Target, a bacterial dCTP deaminase: MTALSSGAIAARMETADLDRRLVVSPILDPAAQIKPGQAAVDVRLGFDFCLVTASRHGSIDEFGSENPLESLSELYRREFVPLGGRITIHPHQFMLAQTLEYLRLPSDLMAYVVGRSTWGRLGLIVATAVGIHPGFAGSLTLELRNLGETPLTLYPGQAVAQLFFHHVVDASGEPASEKAAGTQYTGTVDMIPRRLSDAVTARKLRGLVRPHDRMSTADEAGSETPTGADQNPFQ

Starting binder, a 116-residue nanobody: QLQLVESGGGLVQAGGSMRLSCAASGSIIGYVMGWHRQAPGKQRELVAAILDDIIHYDDSVKGRFTISRDNTKNTVYLQMNSLKVEDTAVYYCARTDYDELVEEYWGQGTQVTVSS

Predicted starting complex, target first:
Amino acid sequence: MTALSSGAIAARMETADLDRRLVVSPILDPAAQIKPGQAAVDVRLGFDFCLVTASRHGSIDEFGSENPLESLSELYRREFVPLGGRITIHPHQFMLAQTLEYLRLPSDLMAYVVGRSTWGRLGLIVATAVGIHPGFAGSLTLELRNLGETPLTLYPGQAVAQLFFHHVVDASGEPASEKAAGTQYTGTVDMIPRRLSDAVTARKLRGLVRPHDRMSTADEAGSETPTGADQNPFQ
Amino acid sequence: QLQLVESGGGLVQAGGSMRLSCAASGSIIGYVMGWHRQAPGKQRELVAAILDDIIHYDDSVKGRFTISRDNTKNTVYLQMNSLKVEDTAVYYCARTDYDELVEEYWGQGTQVTVSS
Repeated sequence: MTALSSGAIAARMETADLDRRLVVSPILDPAAQIKPGQAAVDVRLGFDFCLVTASRHGSIDEFGSENPLESLSELYRREFVPLGGRITIHPHQFMLAQTLEYLRLPSDLMAYVVGRSTWGRLGLIVATAVGIHPGFAGSLTLELRNLGETPLTLYPGQAVAQLFFHHVVDASGEPASEKAAGTQYTGTVDMIPRRLSDAVTARKLRGLVRPHDRMSTADEAGSETPTGADQNPFQ
Repeated sequence: QLQLVESGGGLVQAGGSMRLSCAASGSIIGYVMGWHRQAPGKQRELVAAILDDIIHYDDSVKGRFTISRDNTKNTVYLQMNSLKVEDTAVYYCARTDYDELVEEYWGQGTQVTVSS
């Protein structure tokens, strides 16, 4: 129902009550990042990036056994860009980045991530998971895509996105005290997923394939077309 | 318009020390401030950068140079110790604004000459 004003955000960051304290740290320029009259906190690019490499296996198939992809990390190249350095995101390129700020949300707050409008007008899309659940702790991973026709240069420390915070209440209308169950990203700074799906979902999907219920399309797990195209619809 | 004025350069013997200053006509808070250098015939290179408490040094100067800032004077410093002949260059101060547009503001540079 209610979004936190910048003043309310600042108050939650300064509260002595650790169970209610919002962590967004470091805030390097409070006047620019927590502006009066706004309902957001500006966040900046960090130093760590992951670029997608072409898979020699043609496609990502967690259920296949014919081409051993030992970890999803084989699909990424890590890039560290120090302060004062730069990195280019080319037209149609996808990369992972992290915020400079570390986040810890109390149980009664959630957040949304919204890319800054200037970047959107230049074709840069921040395709981050829309919601940040109560109890989240870690650096926020940003999923960047250049939809424009012009290469864009990114600099660590550059303002990239805004966080909008909302109250979370329980069924009785009281501040929520439950935190989201751990995910592969909770409490971590590693941008690279360890798996495409949770183990329960993977087992269920495999169980739905029946021998006589093969559709007229042959679902070959080893349909590994070495296209080199961006066939990875993950995220 | 934002102006950056470097001072403190000059001639120094190898092994000596020198402190450069960069006075800004406006705020340095929230911006990446950097020292760059350009030796004759070479490309300009980043030496050190500071964003509040976050600092980066080029490997060639790490342990010898220290970047710092005074936000109340809008001034950035570069303390250079154990100077080498290879440190001879024109040193430039820069402010990089990353907010809405990427803008770089540069000083005129100050010559540092390290003699053997």

The site on the target is made mostly of loops and has two parts. One is a largely hydrophobic patch of Leu28, Phe47, Pro82, Leu83 and Leu100, which the binder covers mainly with CDR2. The other meets CDR3 and is more polar, with Arg116 and Thr118 alongside a loop running from Tyr155 to Ala159. Residues are numbered sequentially along each chain, not by an antibody scheme.

Each round makes one substitution in the parent sequence, the best design up to that point. All the structures and outcomes here are computed predictions, and none is a laboratory measurement.

## Round 1: His56Asn

His56, in the binder's CDR2, rests against target Pro82 and Leu83. Replacing it with asparagine is predicted to stabilize the complex, and Asn56 enters the parent sequence.

Asn56 keeps both contacts and adds a hydrogen bond to the backbone of target Leu83. Elsewhere, binder Ile54 now reaches Leu83, Tyr98 forms a backbone-to-backbone hydrogen bond with target Ala159, and Glu100 settles against target Arg116. The compact amide probably has the right reach for the Leu83 backbone, helping the whole binder seat more closely.

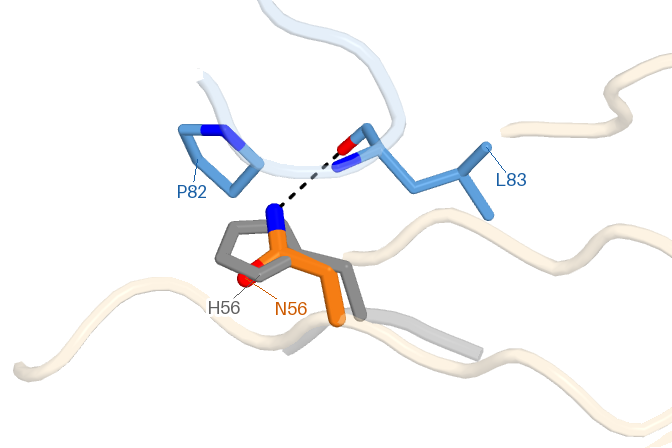
His56Asn, with the old side chain in gray, the new one in orange, and target Pro82 and Leu83 in blue. Each close-up shows one of several predicted models, with close polar atoms joined by dashes; a bond that most other predictions lack is treated as absent in the text.

## Round 2: Glu100Asp

Binder Glu100, in CDR3, lies against target Arg116 and Thr118, making a salt bridge to the first and a hydrogen bond to the second. Shortening it to aspartate leaves predicted stability about the same, so the parent keeps Glu100.

Asp100 no longer packs against Arg116 but preserves both polar interactions, which may be why the shorter reach costs so little.

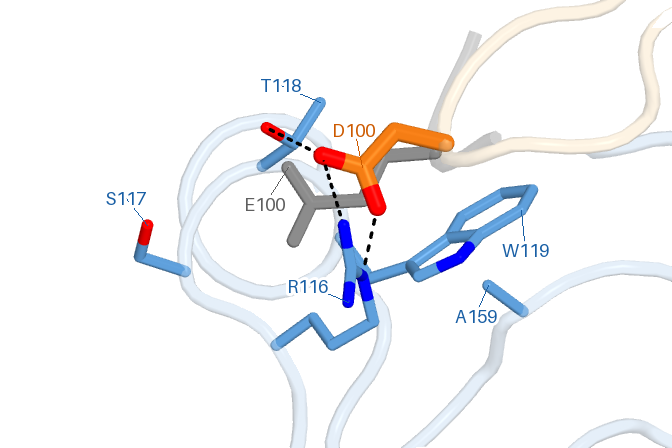
Glu100Asp beside target Arg116, Ser117, Thr118, Trp119 and Ala159.

## Round 3: Ile29Asn

Ile29, in the binder's CDR1, only grazes target Leu28 and Asp29. Asparagine here makes no appreciable difference to the prediction and is not carried forward.

Asn29 is just as peripheral. With so little contact, the choice between a hydrophobic and a polar side chain seems to matter little.

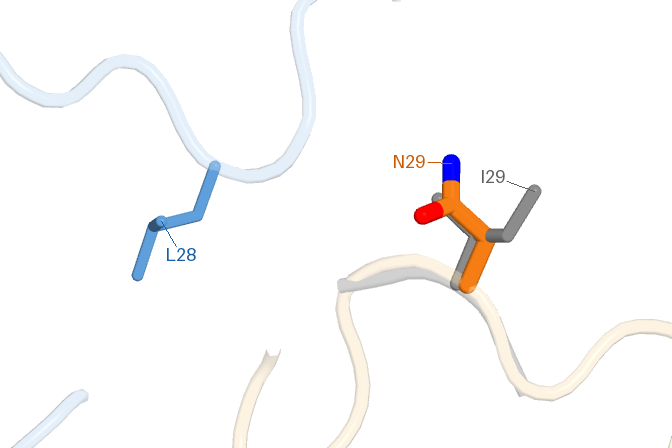
Ile29Asn near target Leu28.

## Round 4: Asn56Met

Binder Asn56 touches target Pro82 and Leu83 and hydrogen bonds to the Leu83 backbone. Methionine in its place is predicted to destabilize the complex severely, and Asn56 stays.

The variant cannot be placed reliably on the target, so its contacts are unknown. A plausible explanation is that methionine's side chain cannot donate the hydrogen bond and needs more room.

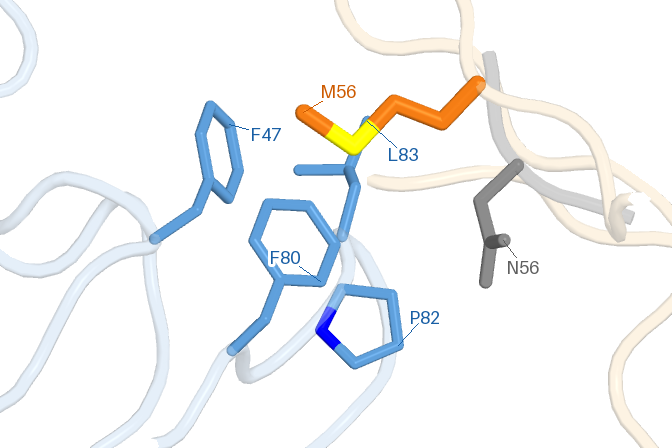
Asn56Met with target Phe47, Phe80, Pro82 and Leu83.

## Round 5: Glu100Gln

This substitution keeps the length of binder Glu100 but removes the charge that pairs with target Arg116. The complex is predicted to be about as stable as before, and the parent is unchanged.

Gln100 loses the salt bridge, yet still lies against target Arg116 and Thr118 and hydrogen bonds to both the side chain and backbone of Thr118. Hydrogen bonding can apparently make up for the charge.

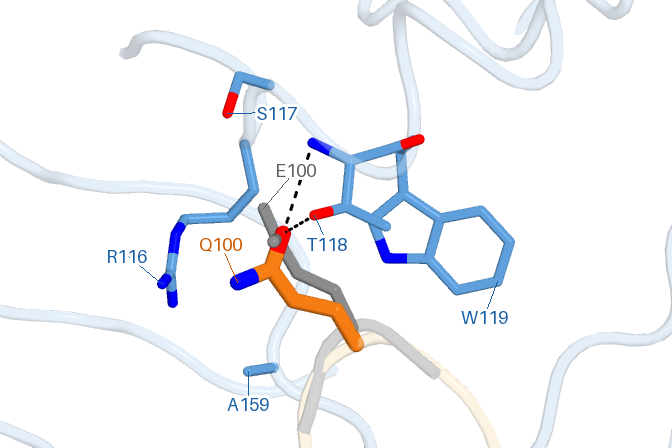
Glu100Gln among target Arg116, Ser117, Thr118, Trp119 and Ala159.

## Round 6: Tyr98Leu

Binder Tyr98, in CDR3, lies along the target loop from Tyr155 to Gln158, with its backbone bonded to that of Ala159. The substitution to leucine is predicted to stabilize the complex, and the parent sequence now carries Leu98 along with Asn56.

Leu98 retains the backbone bond and touches target Tyr155, Gly157 and Gln158, but no longer Pro156. It gains no contact that explains the result, though a smaller hydrophobic side chain may fit this loop more easily.

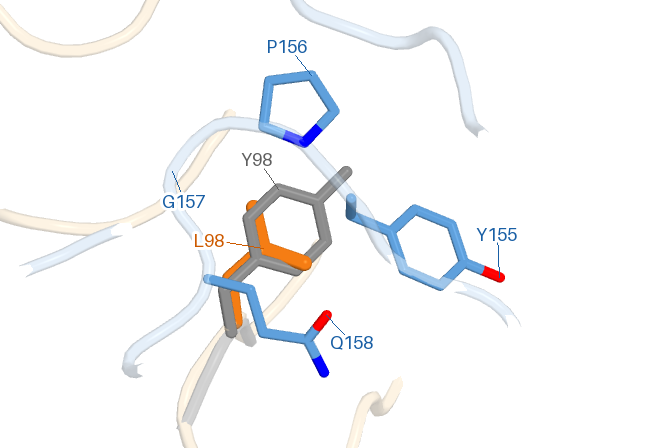
Tyr98Leu against target Tyr155, Pro156, Gly157 and Gln158.

## Round 7: Leu51Lys

Leu51, in the binder's CDR2, contacts two target leucines, Leu28 and Leu83. Lysine here is predicted to destabilize the complex greatly, so the parent retains leucine.

Lys51 reaches Leu28 but not Leu83, and its neighbors lose their hold too: binder Ala49 on target Leu83, Asp52 on Leu28, and Ile54 on Phe47. A new salt bridge from binder Glu104 to target Arg86 and a backbone hydrogen bond from binder Leu98 to target Arg44 do not compensate. The likely problem is the cost of burying a charge in a hydrophobic patch.

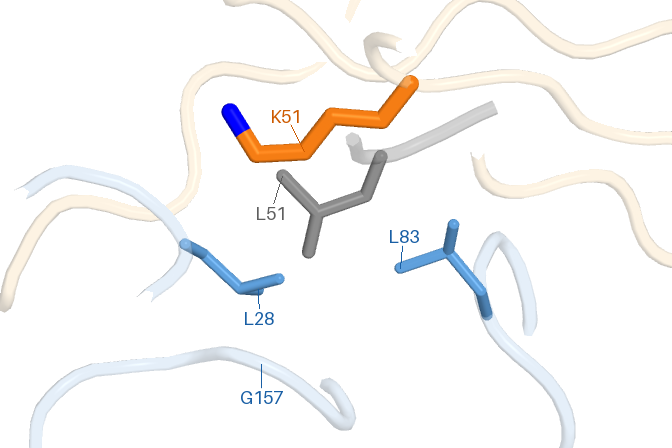
Leu51Lys with target Leu28, Leu83 and Gly157.

## Round 8: Leu51Ser

The same binder leucine, spanning target Leu28 and Leu83, now becomes a small, uncharged serine. The predicted result is a large destabilization, and Leu51 remains.

No dependable binding arrangement emerges for this variant. Serine is probably too short and polar to bridge the two leucines. Together with lysine, it suggests that this position needs hydrophobic bulk, beyond simply being uncharged.

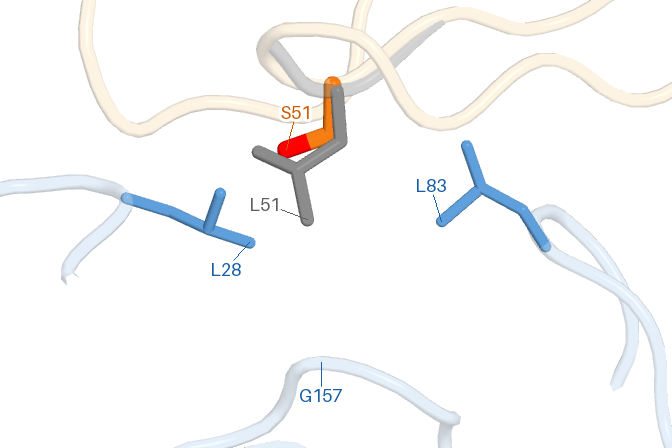
Leu51Ser, laid onto the parent's pose, with target Leu28, Leu83 and Gly157.

## Round 9: Val32Gln

Binder Val32, in CDR1, also leans on target Leu83. Changing it to glutamine is predicted to stabilize the complex, and Gln32 joins Asn56 and Leu98 in the parent sequence.

Gln32 touches the same target residue, while the backbone of binder Leu98 gains a hydrogen bond to target Arg44. The local contacts do not explain the gain, which might reflect a small shift in how the binder sits.

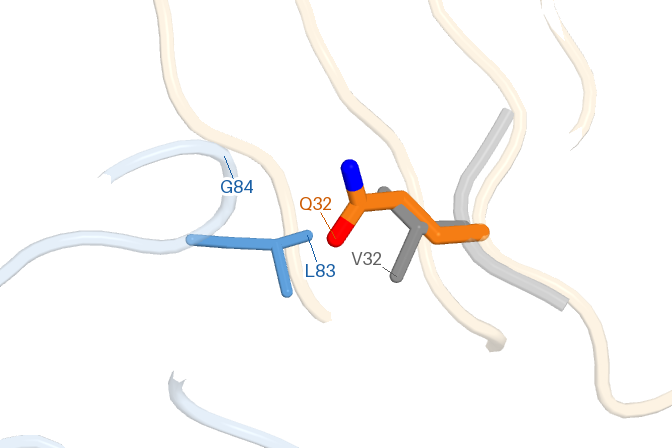
Val32Gln next to target Leu83 and Gly84.

## Round 10: Gln32Leu

Leucine now replaces binder Gln32, offering target Leu83 a hydrophobic partner. Predicted stability holds about level, and the parent keeps Gln32.

Leu32 maintains the Leu83 contact. Since glutamine and leucine fare alike, reaching farther than valine, or lacking its branch near the backbone, may matter more than polarity.

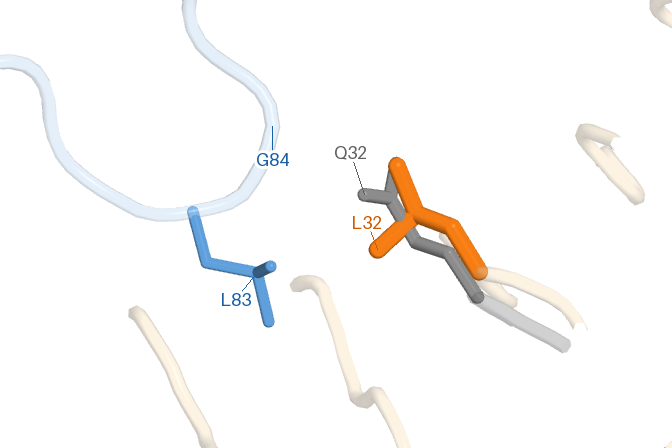
Gln32Leu next to target Leu83 and Gly84.

## Round 11: Asn56Ile

Binder Asn56, with its Pro82 contact and its hydrogen bond to the target's Leu83 backbone, is exchanged for isoleucine. This is predicted to destabilize the complex sharply, and the substitution is dropped.

The modelled pose is too uncertain to read contacts from. Isoleucine and methionine differ in shape, but neither has a side chain that can donate a hydrogen bond, and histidine did not make this one either. That points to asparagine's particular polar geometry.

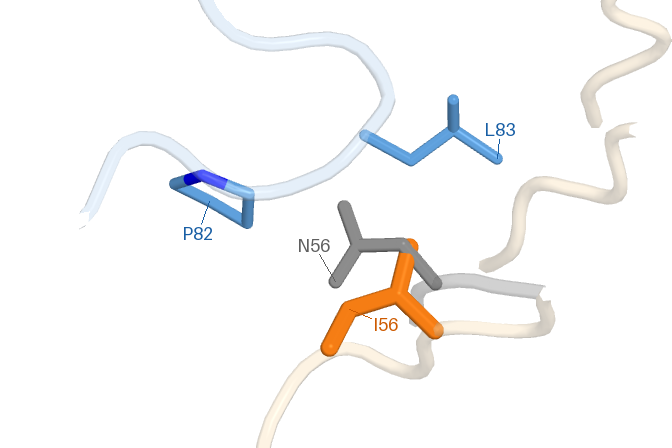
Asn56Ile with target Pro82 and Leu83.

## Round 12: Asp99Ser

In the current parent, CDR3 residue Asp99 uses its backbone to hydrogen bond with target Gln158. Serine is predicted to be roughly neutral for the complex, so Asp99 stays.

Ser99 only brushes target Ala159. Hydrogen bonds from binder Leu98 to target Arg44 and from binder Glu100 to the target's Thr118 backbone also disappear, suggesting that neither is essential.

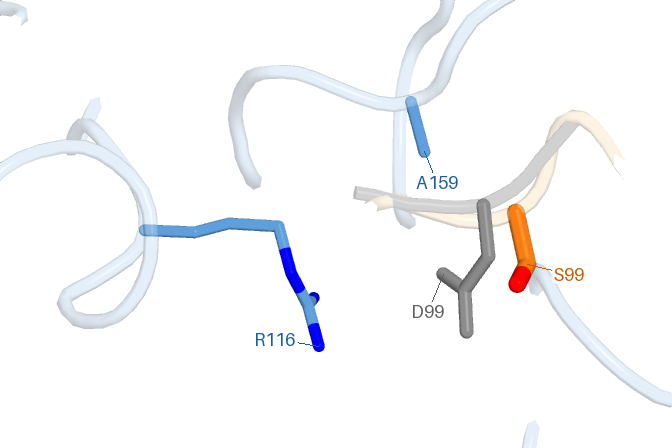
Asp99Ser near target Arg116 and Ala159.

## Round 13: Glu100His

By now, binder Glu100 has a salt bridge to target Arg116 and hydrogen bonds to Ser117, Thr118 and, through its own backbone, Gln158. Histidine in its place is predicted to destabilize the complex and is not adopted.

His100 hydrogen bonds to Arg116 and keeps the Gln158 bond, but loses the salt bridge and the contacts with Ser117 and Thr118. Binder Leu98 and Asp99 lose backbone bonds to target Arg44 and Gln158, although Asp99 gains a salt bridge to Arg44. Both tolerated replacements, aspartate and glutamine, kept hold of Thr118, so losing it is a likelier cause than losing the charge.

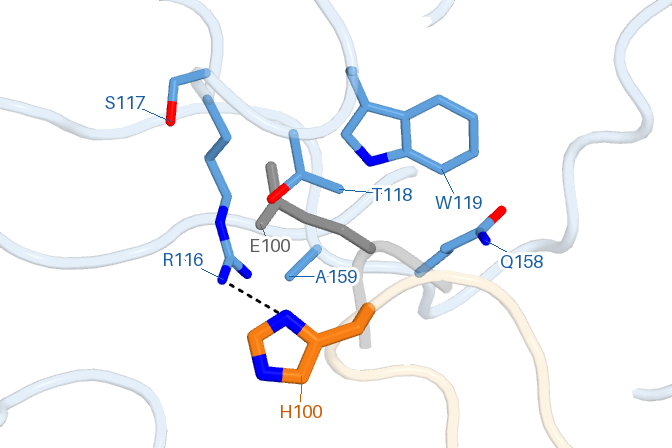
Glu100His with target Arg116, Ser117, Thr118, Trp119, Gln158 and Ala159.

## Round 14: Ile50Leu

Binder Ile50, in CDR2, makes only glancing contact with target Leu83. Swapping it for leucine leaves the predicted stability essentially unchanged, and the parent keeps Ile50.

Leu50 is equally marginal, so the altered branching probably has little to act on.

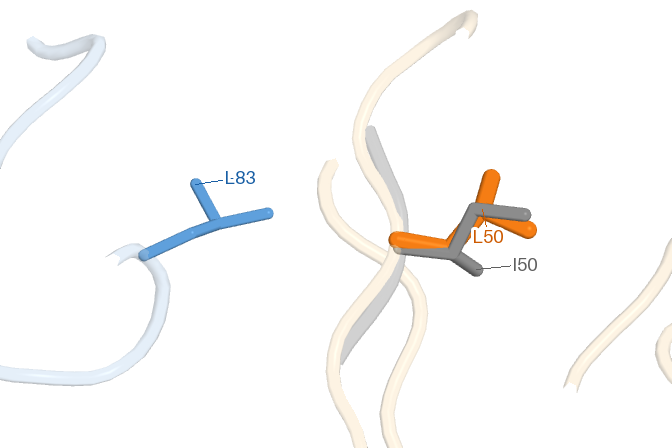
Ile50Leu near target Leu83.

## The resulting design

The best design in the series carries Val32Gln, His56Asn and Tyr98Leu: QLQLVESGGGLVQAGGSMRLSCAASGSIIGYQMGWHRQAPGKQRELVAAILDDIINYDDSVKGRFTISRDNTKNTVYLQMNSLKVEDTAVYYCARTDLDELVEEYWGQGTQVTVSS

Its complex is predicted to be far more stable than that of the starting design, with moderate confidence in the modelled interface.

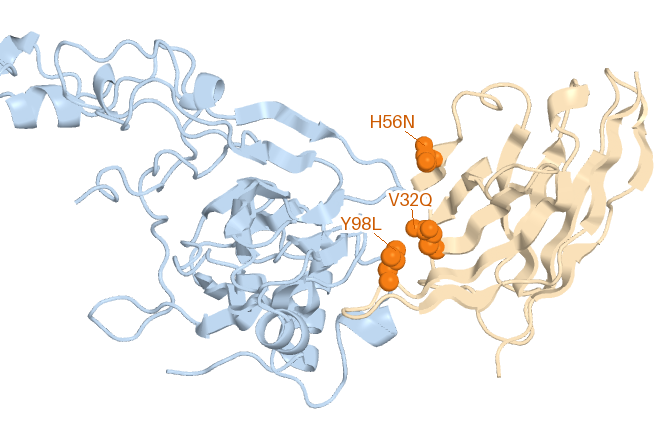
The whole final complex, with the target in pale blue, the binder in pale orange, and the side chains of Gln32, Asn56 and Leu98 as orange spheres.

## What this target wants

Around target Leu83, the predictions favor hydrophobic cover with one well-placed polar group. Binder Leu51 spans target Leu28 and Leu83, supported by Ala49 and Ile54, while Asn56 hydrogen bonds to the Leu83 backbone. At binder position 32, glutamine is favored over valine, and leucine does about as well.

In CDR3, they favor leucine over tyrosine at position 98, against target Tyr155 and Gly157. Position 100 does best with an acid or amide that can hydrogen bond to target Thr118 beside Arg116. Binder positions 29, 50 and 99 each tolerate the one alternative tried.

The predictions argue most strongly against lysine or serine at binder position 51 and hydrophobic replacements for Asn56, and less strongly against histidine at position 100.